Substitutions in an antibody Fv against FAM136A

The target was FAM136A from Parachela: MEAAQKKVEDAVNGMLNEIDTSHLRNLQAQSFKCCASCCDDTKKTMEDRQRCIGSCMETVAKAQDVLGHELNDFQGRIERCIMSCQDEMKDKVTDKSLSKKVTAHYEECVIQCADTNIRALSGVTKRVQTQLSKIVK

The starting Fv, numbered sequentially along each chain, was: VH: EVQLQESGAELMKPGASVKISCKATGYNFNVHSMEWIKQRPGHSLEWIGEIQPYSGKPYYNEKVKGKVTFTADASSNTAYMQLSSLTSEDSAVYYCARYFLGSSYWGQGTTLTVSS VL: DIELTQSPATLSVTPGDSVSLSCRASQSIRRYLHWYQQKSHESPRLLIKYATMLESGIPSRFSGSGSGTDFTLSINSVETEDFGVYFCQQRETSGATFGGGTKLDIK

Modelled complex:
């Protein structure tokens, strides 16, 4: 379990760094420049400035929603795979006790859940990047 | 080793605001959601919500909508929960926790006392 | 919304007794059910994940069973270190829900 969790953690971090470099950093910079322009306009009331800033941040909010949704879906897929591993282990218990052999099969199954879903991360990364590109001008 | 260190106990007046911190070590802060849990004396645990540091996206339990605000600072590996417009109902121990694929790690808890 | 009902609310036992604690969900949560132990003035500690899987470092006298709506935490031969409060938690839906807890007291 810990080995599988570590593999997933490292792979997700790699994806996050890739999306940050390709899209998120630039989106954030554009949003902050937009906010600065709202503040530099001395003719705006406090209320107008707050509305201006809110509008500037809509793009970042959309990007955050895309990323959060995809990562939640990804974790959900791994959990469902772990559930299938539990079903396989339950079906293999023939005596009242869990043997080392049955426990080892479960652990291998969980590692395979991680490996299989990590191989799918390149597709998830590309899908996120495509969606974020549609948000950027 | 995963460790979550929360800020110290707080004694507050009704109507005030407070910000509780949770510093994480021993894992990649950006990869894992940070959750917040409330426990009033003599009551069960109540999930308040979570924040995803990698996206900055918070998710709140509807029962606490408008009461709490979550933020995260990846440069210091610290998550924050701000509670506003405090009442005696907010007196509780507040835990941060990290859940990942069935496993969880918990902070030591922050005791908040709101004196009416 | 999913509710978890734990019973009994309090259970008084002598060390060496075997006990079972119940958690019932208002709708099926499959096996997305975790068990926690909380001792006085401490944060919760994970015991059982996914209804039946013992967490690393937890004594084998703890076991979990059930799926769907009915779940059981069993402790074979309770030790003095086991006294405290036991919570179930569901993770079927986004977010989490905890049961009301079962207090395990020495008597």
């Amino acid at each position: 379990m810990e080995a599988a969790q570590k593999k997933v953690e490292d792979a997700v971090n790699g994806m996050l760094n890739e999306i940050d470099t390709s899209h998120l950093r630039n989106l954030q910079a554009q949003s902050f420049k937009c906010c600065a322009s709202c503040c530099d306009d001395t003719k705006k009331t406090m209320e107008d400035r707050q509305r201006c800033i809110g509008s500037c941040m809509e793009t970042v909010a959309k990007a955050q929603d895309v990323l959060g949704h995809e990562l939640n879906d990804f974790q959900g897929r791994i959990e469902r795979c772990i559930m299938s591993c539990q079903d396989e282990m339950k079906d293999k218990v023939t005596d009242k006790s869990l043997s080392k052999k049955v426990t080892a099969h479960y652990e291998e199954c969980v590692i395979q859940c991680a490996d299989t879903n990590i191989r799918a991360l390149s597709g998830v990364t590309k899908r996120v990047q495509t969606q974020l590109s549609k948000i950027v001008k | 080793e995963v460790q979550l260190q929360e800020s110290g106990a707080e004694l507050m007046k009704p109507g005030a605001s407070v910000k509780i911190s949770c510093k994480a070590t021993g894992y990649n802060f950006n990869v894992h959601s940070m959750e917040w849990i409330k426990q009033r004396p003599g009551h069960s645990l109540e999930w308040i919500g979570e924040i995803q540091p990698y996206s900055g996206k918070p998710y709140y339990n509807e029962k606490v909508k408008g009461k709490v605000t979550f933020t995260a600072d990846a440069s210091s590996n610290t998550a924050y929960m701000q509670l506003s417009s405090l009442t005696s109902e907010d007196s509780a121990v507040y835990y941060c926790a990290r859940y990942f694929l069935g496993s969880s790690y918990w902070g030591q808890g922050t005791t908040l006392t709101v004196s009416s | 919304d999913i509710e978890l009902t734990q019973s009994p609310a309090t259970l008084s036992v002598t060390p060496g007794d075997s006990v079972s604690l119940s958690c019932r969900a208002s709708q099926s949560i499959r096996r997305y059910l975790h068990w926690y132990q909380q001792k006085s003035h401490e944060s919760p500690r994970l015991l059982i994940k996914y209804a039946t899987m013992l967490e690393s470092g937890i004594p084998s006298r703890f076991s979990g069973s059930g799926s769907g709506t009915d779940f059981t935490l069993s402790i074979n031969s309770v030790e003095t270190e086991d006294f405290g409060v036991y919570f179930c938690q569901q993770r079927e839906t986004s977010g989490a829900t905890f049961g009301g807890g079962t207090k395990l007291d020495i008597k």

All structures and effects on binding are computational predictions; none was measured experimentally.

Trial 1. Heavy G102->V together with light Y50->F was predicted to be severely damaging relative to the starting Fv, which remained the template. In CDR-L2, Y50 had hydrogen-bonded to target E79 and lain against I82 and M83, while G102 in CDR-H3 only grazed E79. Phenylalanine lacks the hydroxyl, and valine may crowd a tight loop, but the variant could not be placed reliably and either substitution could be responsible.

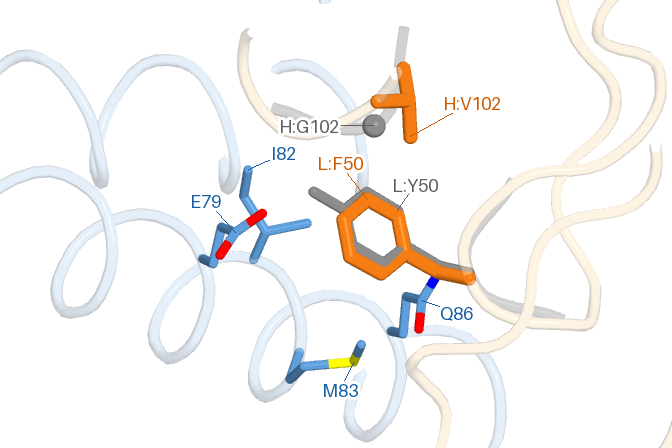
Light Y50->F and heavy G102->V, overlaid on the template pose near target E79, I82, M83 and Q86, with old side chains gray, new ones orange and target residues blue. These views use one predicted model apiece and draw its polar contacts as dashes; the description keeps to bonds found in a majority of the models.

Trial 2. Heavy N28->H was predicted to be advantageous and became the template. This CDR-H1 position kept its backbone hydrogen bond to target E9 and its contacts with N13, and now also packed against and hydrogen-bonded to D10. The larger, still polar imidazole probably suited this acidic stretch of helix.

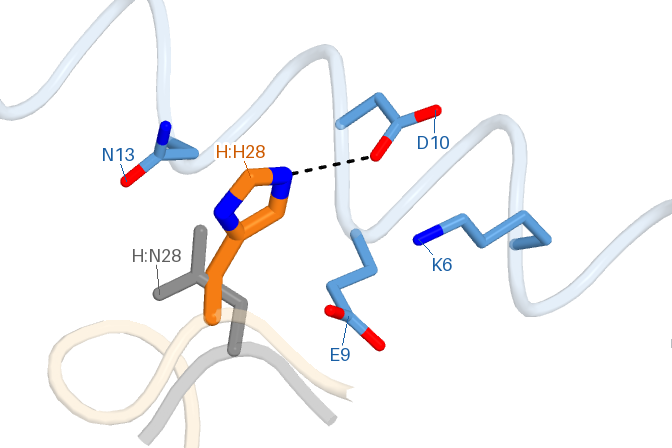
Heavy N28->H beside target E9, D10 and N13.

Trial 3. Light S56->T made no appreciable difference to predicted binding and was not kept. The serine had only brushed target E2, and threonine made no persistent contact, as befits a peripheral position.

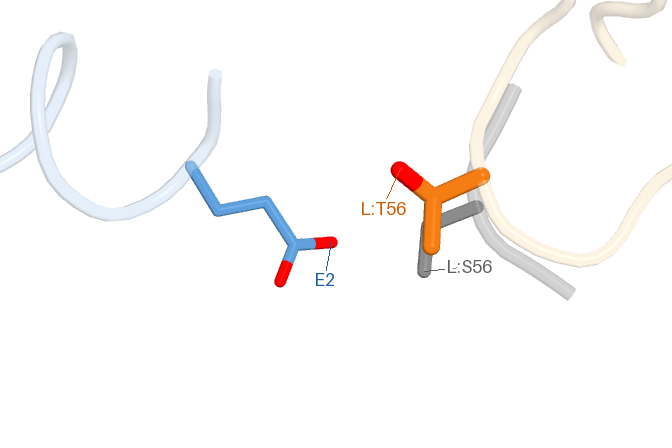
Light S56->T near target E2.

Trial 4. For heavy N30->K the prediction was neutral, so the template stood. Where asparagine had scarcely reached target L16, lysine packed against it and hydrogen-bonded to N13 and N17. Heavy H28 lost its own bond to N13, however, which may have offset the gain.

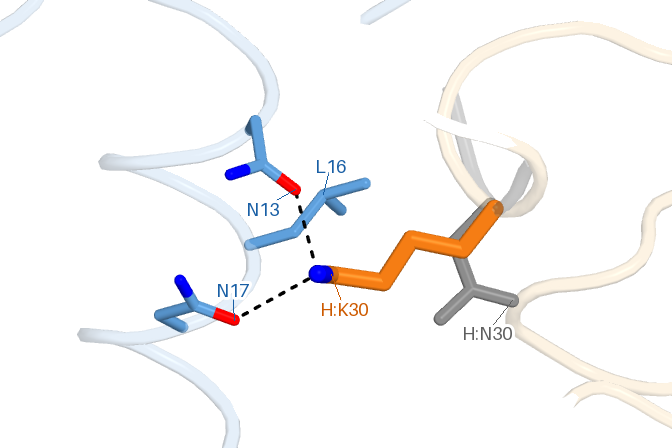
Heavy N30->K with target N13, L16 and N17.

Trial 5. Heavy Y105->F was predicted to be tolerated, without benefit, and was left behind. A marginal contact with target E2 disappeared, while light Y50 picked up packing against E79. This CDR-H3 hydroxyl seemed to contribute little.

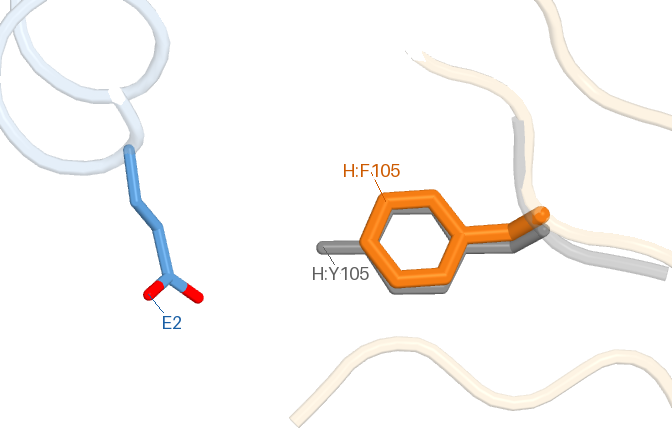
Heavy Y105->F near target E2.

Trial 6. Heavy L101->Q was predicted to be highly damaging and was dropped. From CDR-H3, leucine had packed against target Q5, Q75, I78 and E79, with a backbone hydrogen bond to Q5. Glutamine made only glancing contacts and lost that bond. CDR-H2 also changed its hold, gaining hydrogen bonds to target N72 but releasing Q64 and L67. A polar amide was probably a poor substitute for leucine against I78.

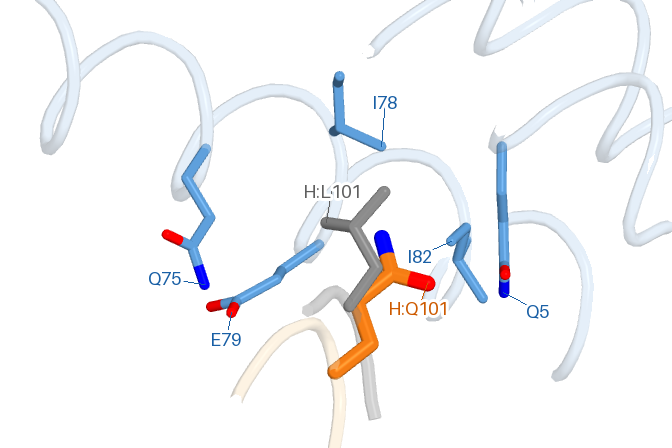
Heavy L101->Q among target Q5, Q75, I78, E79 and I82.

Trial 7. Light T52->I with light M53->D was predicted to be advantageous, and both entered the template. M53 had lain against target Q86, M89 and Y106. Isoleucine now covered Q86 and M89 from position 52, where threonine had hardly made contact, and aspartate hydrogen-bonded to Y106 while still packing on it. Light R31 also settled against Q86, though near the like-charged K90, and heavy S55 lost its backbone bond to Q64. Sharing nonpolar and polar roles between CDR-L2 neighbours plausibly helped, but neither substitution was tried alone.

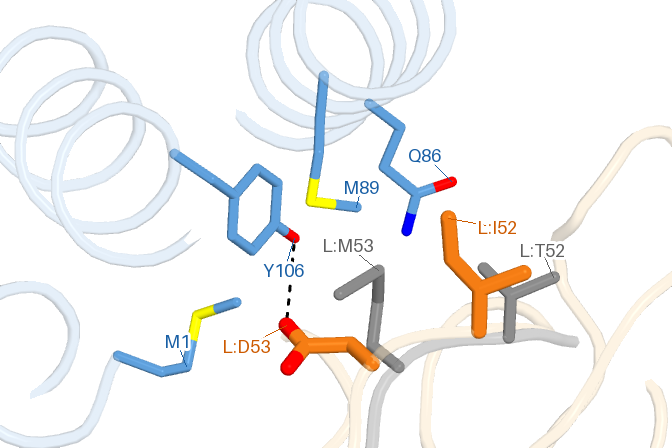
Light T52->I and M53->D against target Q86, M89 and Y106.

Trial 8. The combination of light K49->E and light S56->R was predicted to be damaging and was discarded. Framework position 49 still packed on target M1, and R56 formed a salt bridge with E2. Heavy F100 lost target Q75 and gained E9, suggesting a shift in CDR-H3. The local contacts did not explain the setback.

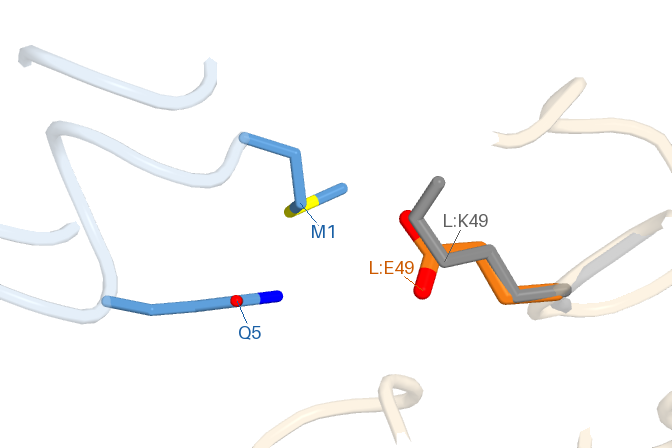
Light K49->E near target M1 and Q5.

Trial 9. Heavy H28->Y was tolerated in the prediction but offered no advance, so histidine stayed. Tyrosine also hydrogen-bonded to target D10 and packed along E9, D10 and N13, although the backbone bond to E9 and heavy V31's packing on E9 were lost. Either polar ring seemed able to serve here.

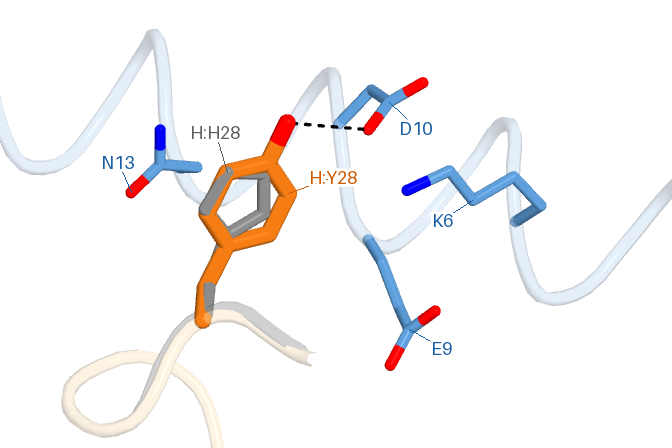
Heavy H28->Y beside target E9, D10 and N13.

Trial 10. Introducing heavy N30->I and heavy H32->D was predicted to be damaging, and neither was retained. Isoleucine packed on target L16, but aspartate replaced the H32 hydrogen bond to E9 with a close approach of negative charges. That repulsion was the likelier cause, though the pair was not separated.

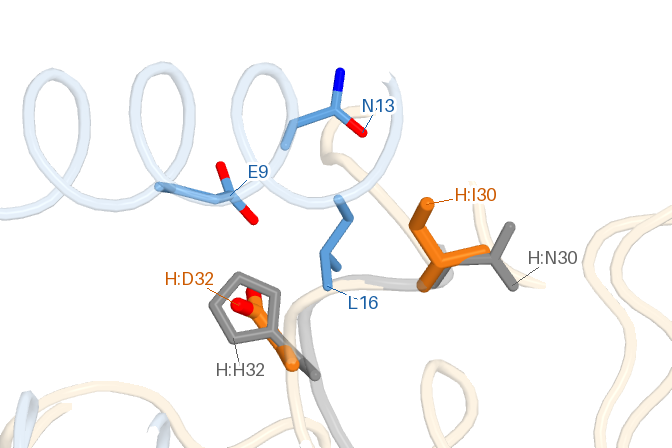
Heavy N30->I and H32->D with target E9, N13 and L16.

Trial 11. Heavy Y27->K proved damaging in the prediction, leaving the template unchanged. Tyrosine had made only slight contact with target E9, and lysine formed no lasting interaction despite its complementary charge. Heavy H28 lost its backbone bond to E9, and heavy F100 left Q75. The ring may have been supporting the shape of CDR-H1.

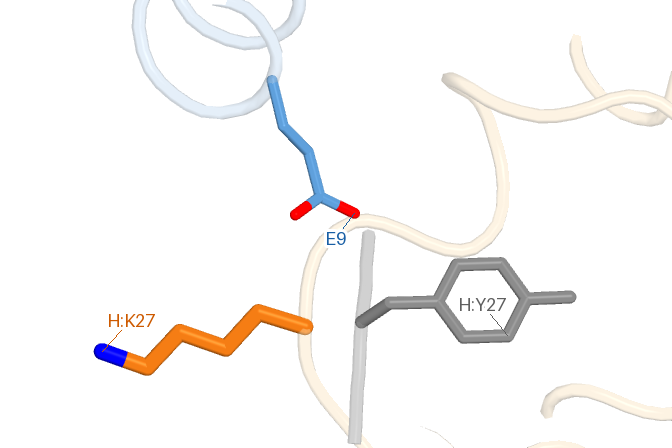
Heavy Y27->K near target E9.

Trial 12. Predicted binding was essentially unchanged by heavy Y54->Q, which was not adopted. The CDR-H2 tyrosine had packed on target L67, whereas glutamine merely skimmed L24, Q64 and L67. That aromatic contact was apparently dispensable.

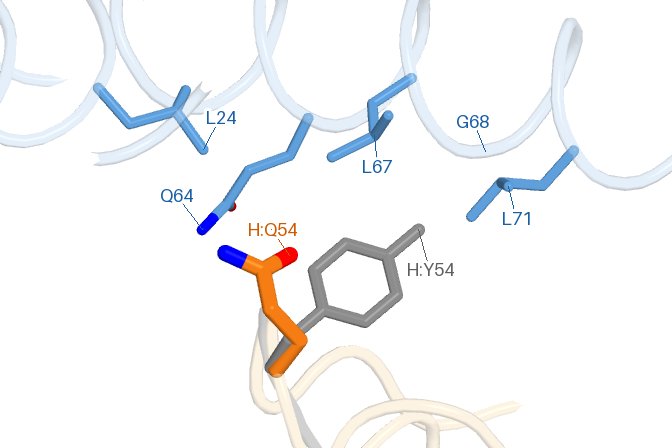
Heavy Y54->Q near target L24, Q64 and L67.

Trial 13. Light R31->Y was predicted to be damaging, and the arginine stayed. From CDR-L1 it had formed a salt bridge with target D87 and hydrogen bonds to Q86 and the M83 backbone. Tyrosine packed on all of these but hydrogen-bonded only to D87. Removing the positive charge near target K90, which gained a bond from light S67, seemingly did not repay the lost network.

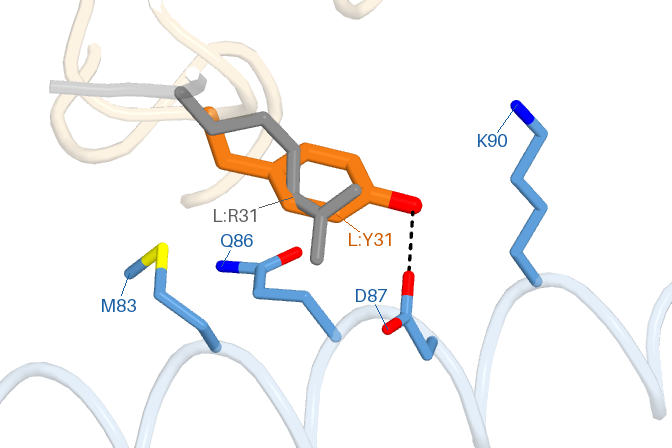
Light R31->Y with target M83, Q86, D87 and K90.

Trial 14. Heavy Y54->R plus heavy L101->D was predicted to be severely damaging and was set aside. No dependable pose emerged to compare with Y54 on target L67, or L101 on Q5, Q75 and I78. Given trial 6, a carboxylate in the leucine's place was the stronger suspect, although the arginine could have contributed.

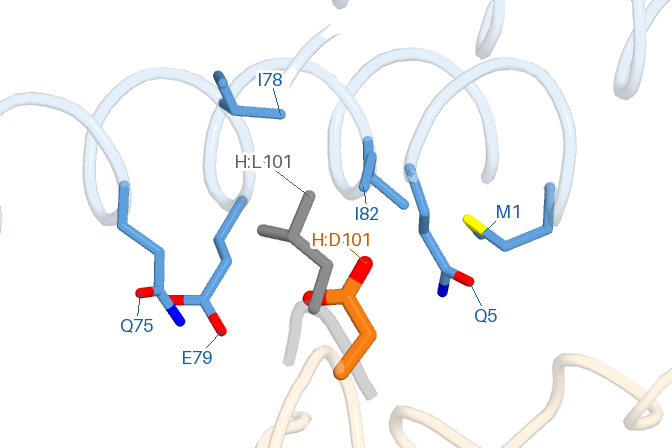
Heavy L101->D, overlaid on the template pose near target Q5, Q75, I78 and E79.

Trial 15. Pairing heavy F100->L with light R31->N was predicted to be very damaging, so the template held. Leucine kept target Q5 but lost the ring's packing on V8 and Q75. Asparagine still touched M83 and hydrogen-bonded to Q86, but lacked the D87 salt bridge and the bond to the M83 backbone. Both smaller side chains gave up contacts, and their shares of the loss were unresolved.

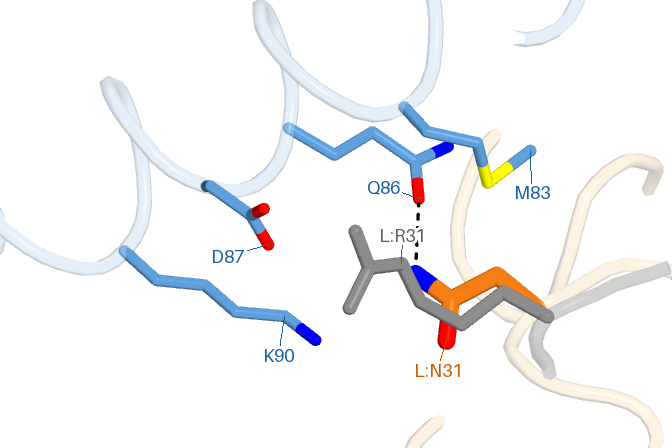
Light R31->N with target M83, Q86, D87 and K90.

Trial 16. Heavy L101->Y with light D53->M was predicted to be strongly damaging and was not carried forward. Tyrosine packed on target Q5, I78 and I82 and reached the V110 backbone, but lost Q75 and the backbone bond to Q5. The restored methionine touched M1 and Y106 without the aspartate's hydrogen bond. Packing by heavy F100 on Q75, light R31 on M83 and light K49 on M1 also disappeared. The bulky ring may have unseated the interface, though its effect was not isolated.

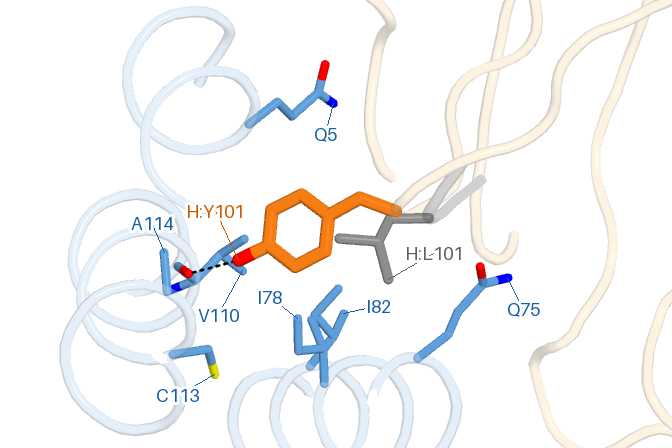
Heavy L101->Y among target Q5, Q75, I78, I82 and V110.

The best design was the template from trial 7, carrying heavy N28->H, light T52->I and light M53->D. It had a confidently modelled interface and was predicted to bind far better than the starting Fv.

Its sequence was: VH: EVQLQESGAELMKPGASVKISCKATGYHFNVHSMEWIKQRPGHSLEWIGEIQPYSGKPYYNEKVKGKVTFTADASSNTAYMQLSSLTSEDSAVYYCARYFLGSSYWGQGTTLTVSS VL: DIELTQSPATLSVTPGDSVSLSCRASQSIRRYLHWYQQKSHESPRLLIKYAIDLESGIPSRFSGSGSGTDFTLSINSVETEDFGVYFCQQRETSGATFGGGTKLDIK

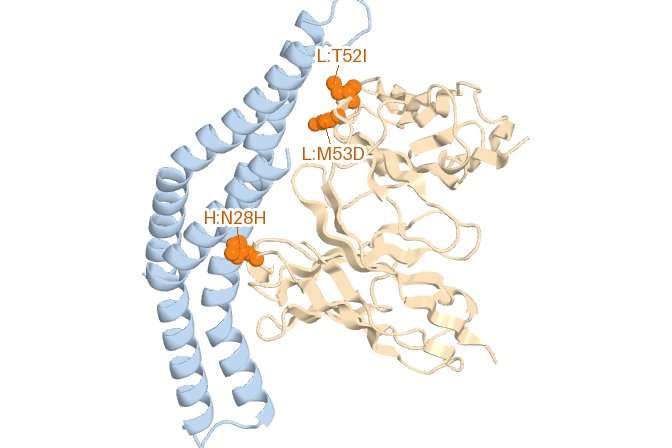
The final complex, with the target pale blue, the binder pale orange and side chains differing from the start as orange spheres.

For this target, the predictions favored a nonpolar CDR-H3 core, with heavy F100 against target Q5, V8 and Q75, and heavy L101 against Q5, Q75 and I78. On one side, they favored a polar ring at heavy 28 reaching target D10, with heavy H32 bonding to E9 and heavy Y27 preserved. On the other, they favored light R31 paired with target D87, light Y50 bonding to E79, and the combination of hydrophobic light I52 on M89 with the acceptor light D53 at Y106.

Every variant that replaced heavy L101 or light R31 fared worse, so both looked best left alone. An acid facing target E9 and the light K49->E and S56->R pair also looked worth avoiding. Heavy 30, 54 and 105 and light 56 each accepted a substitution, but added contacts at the edge did not by themselves improve predicted binding.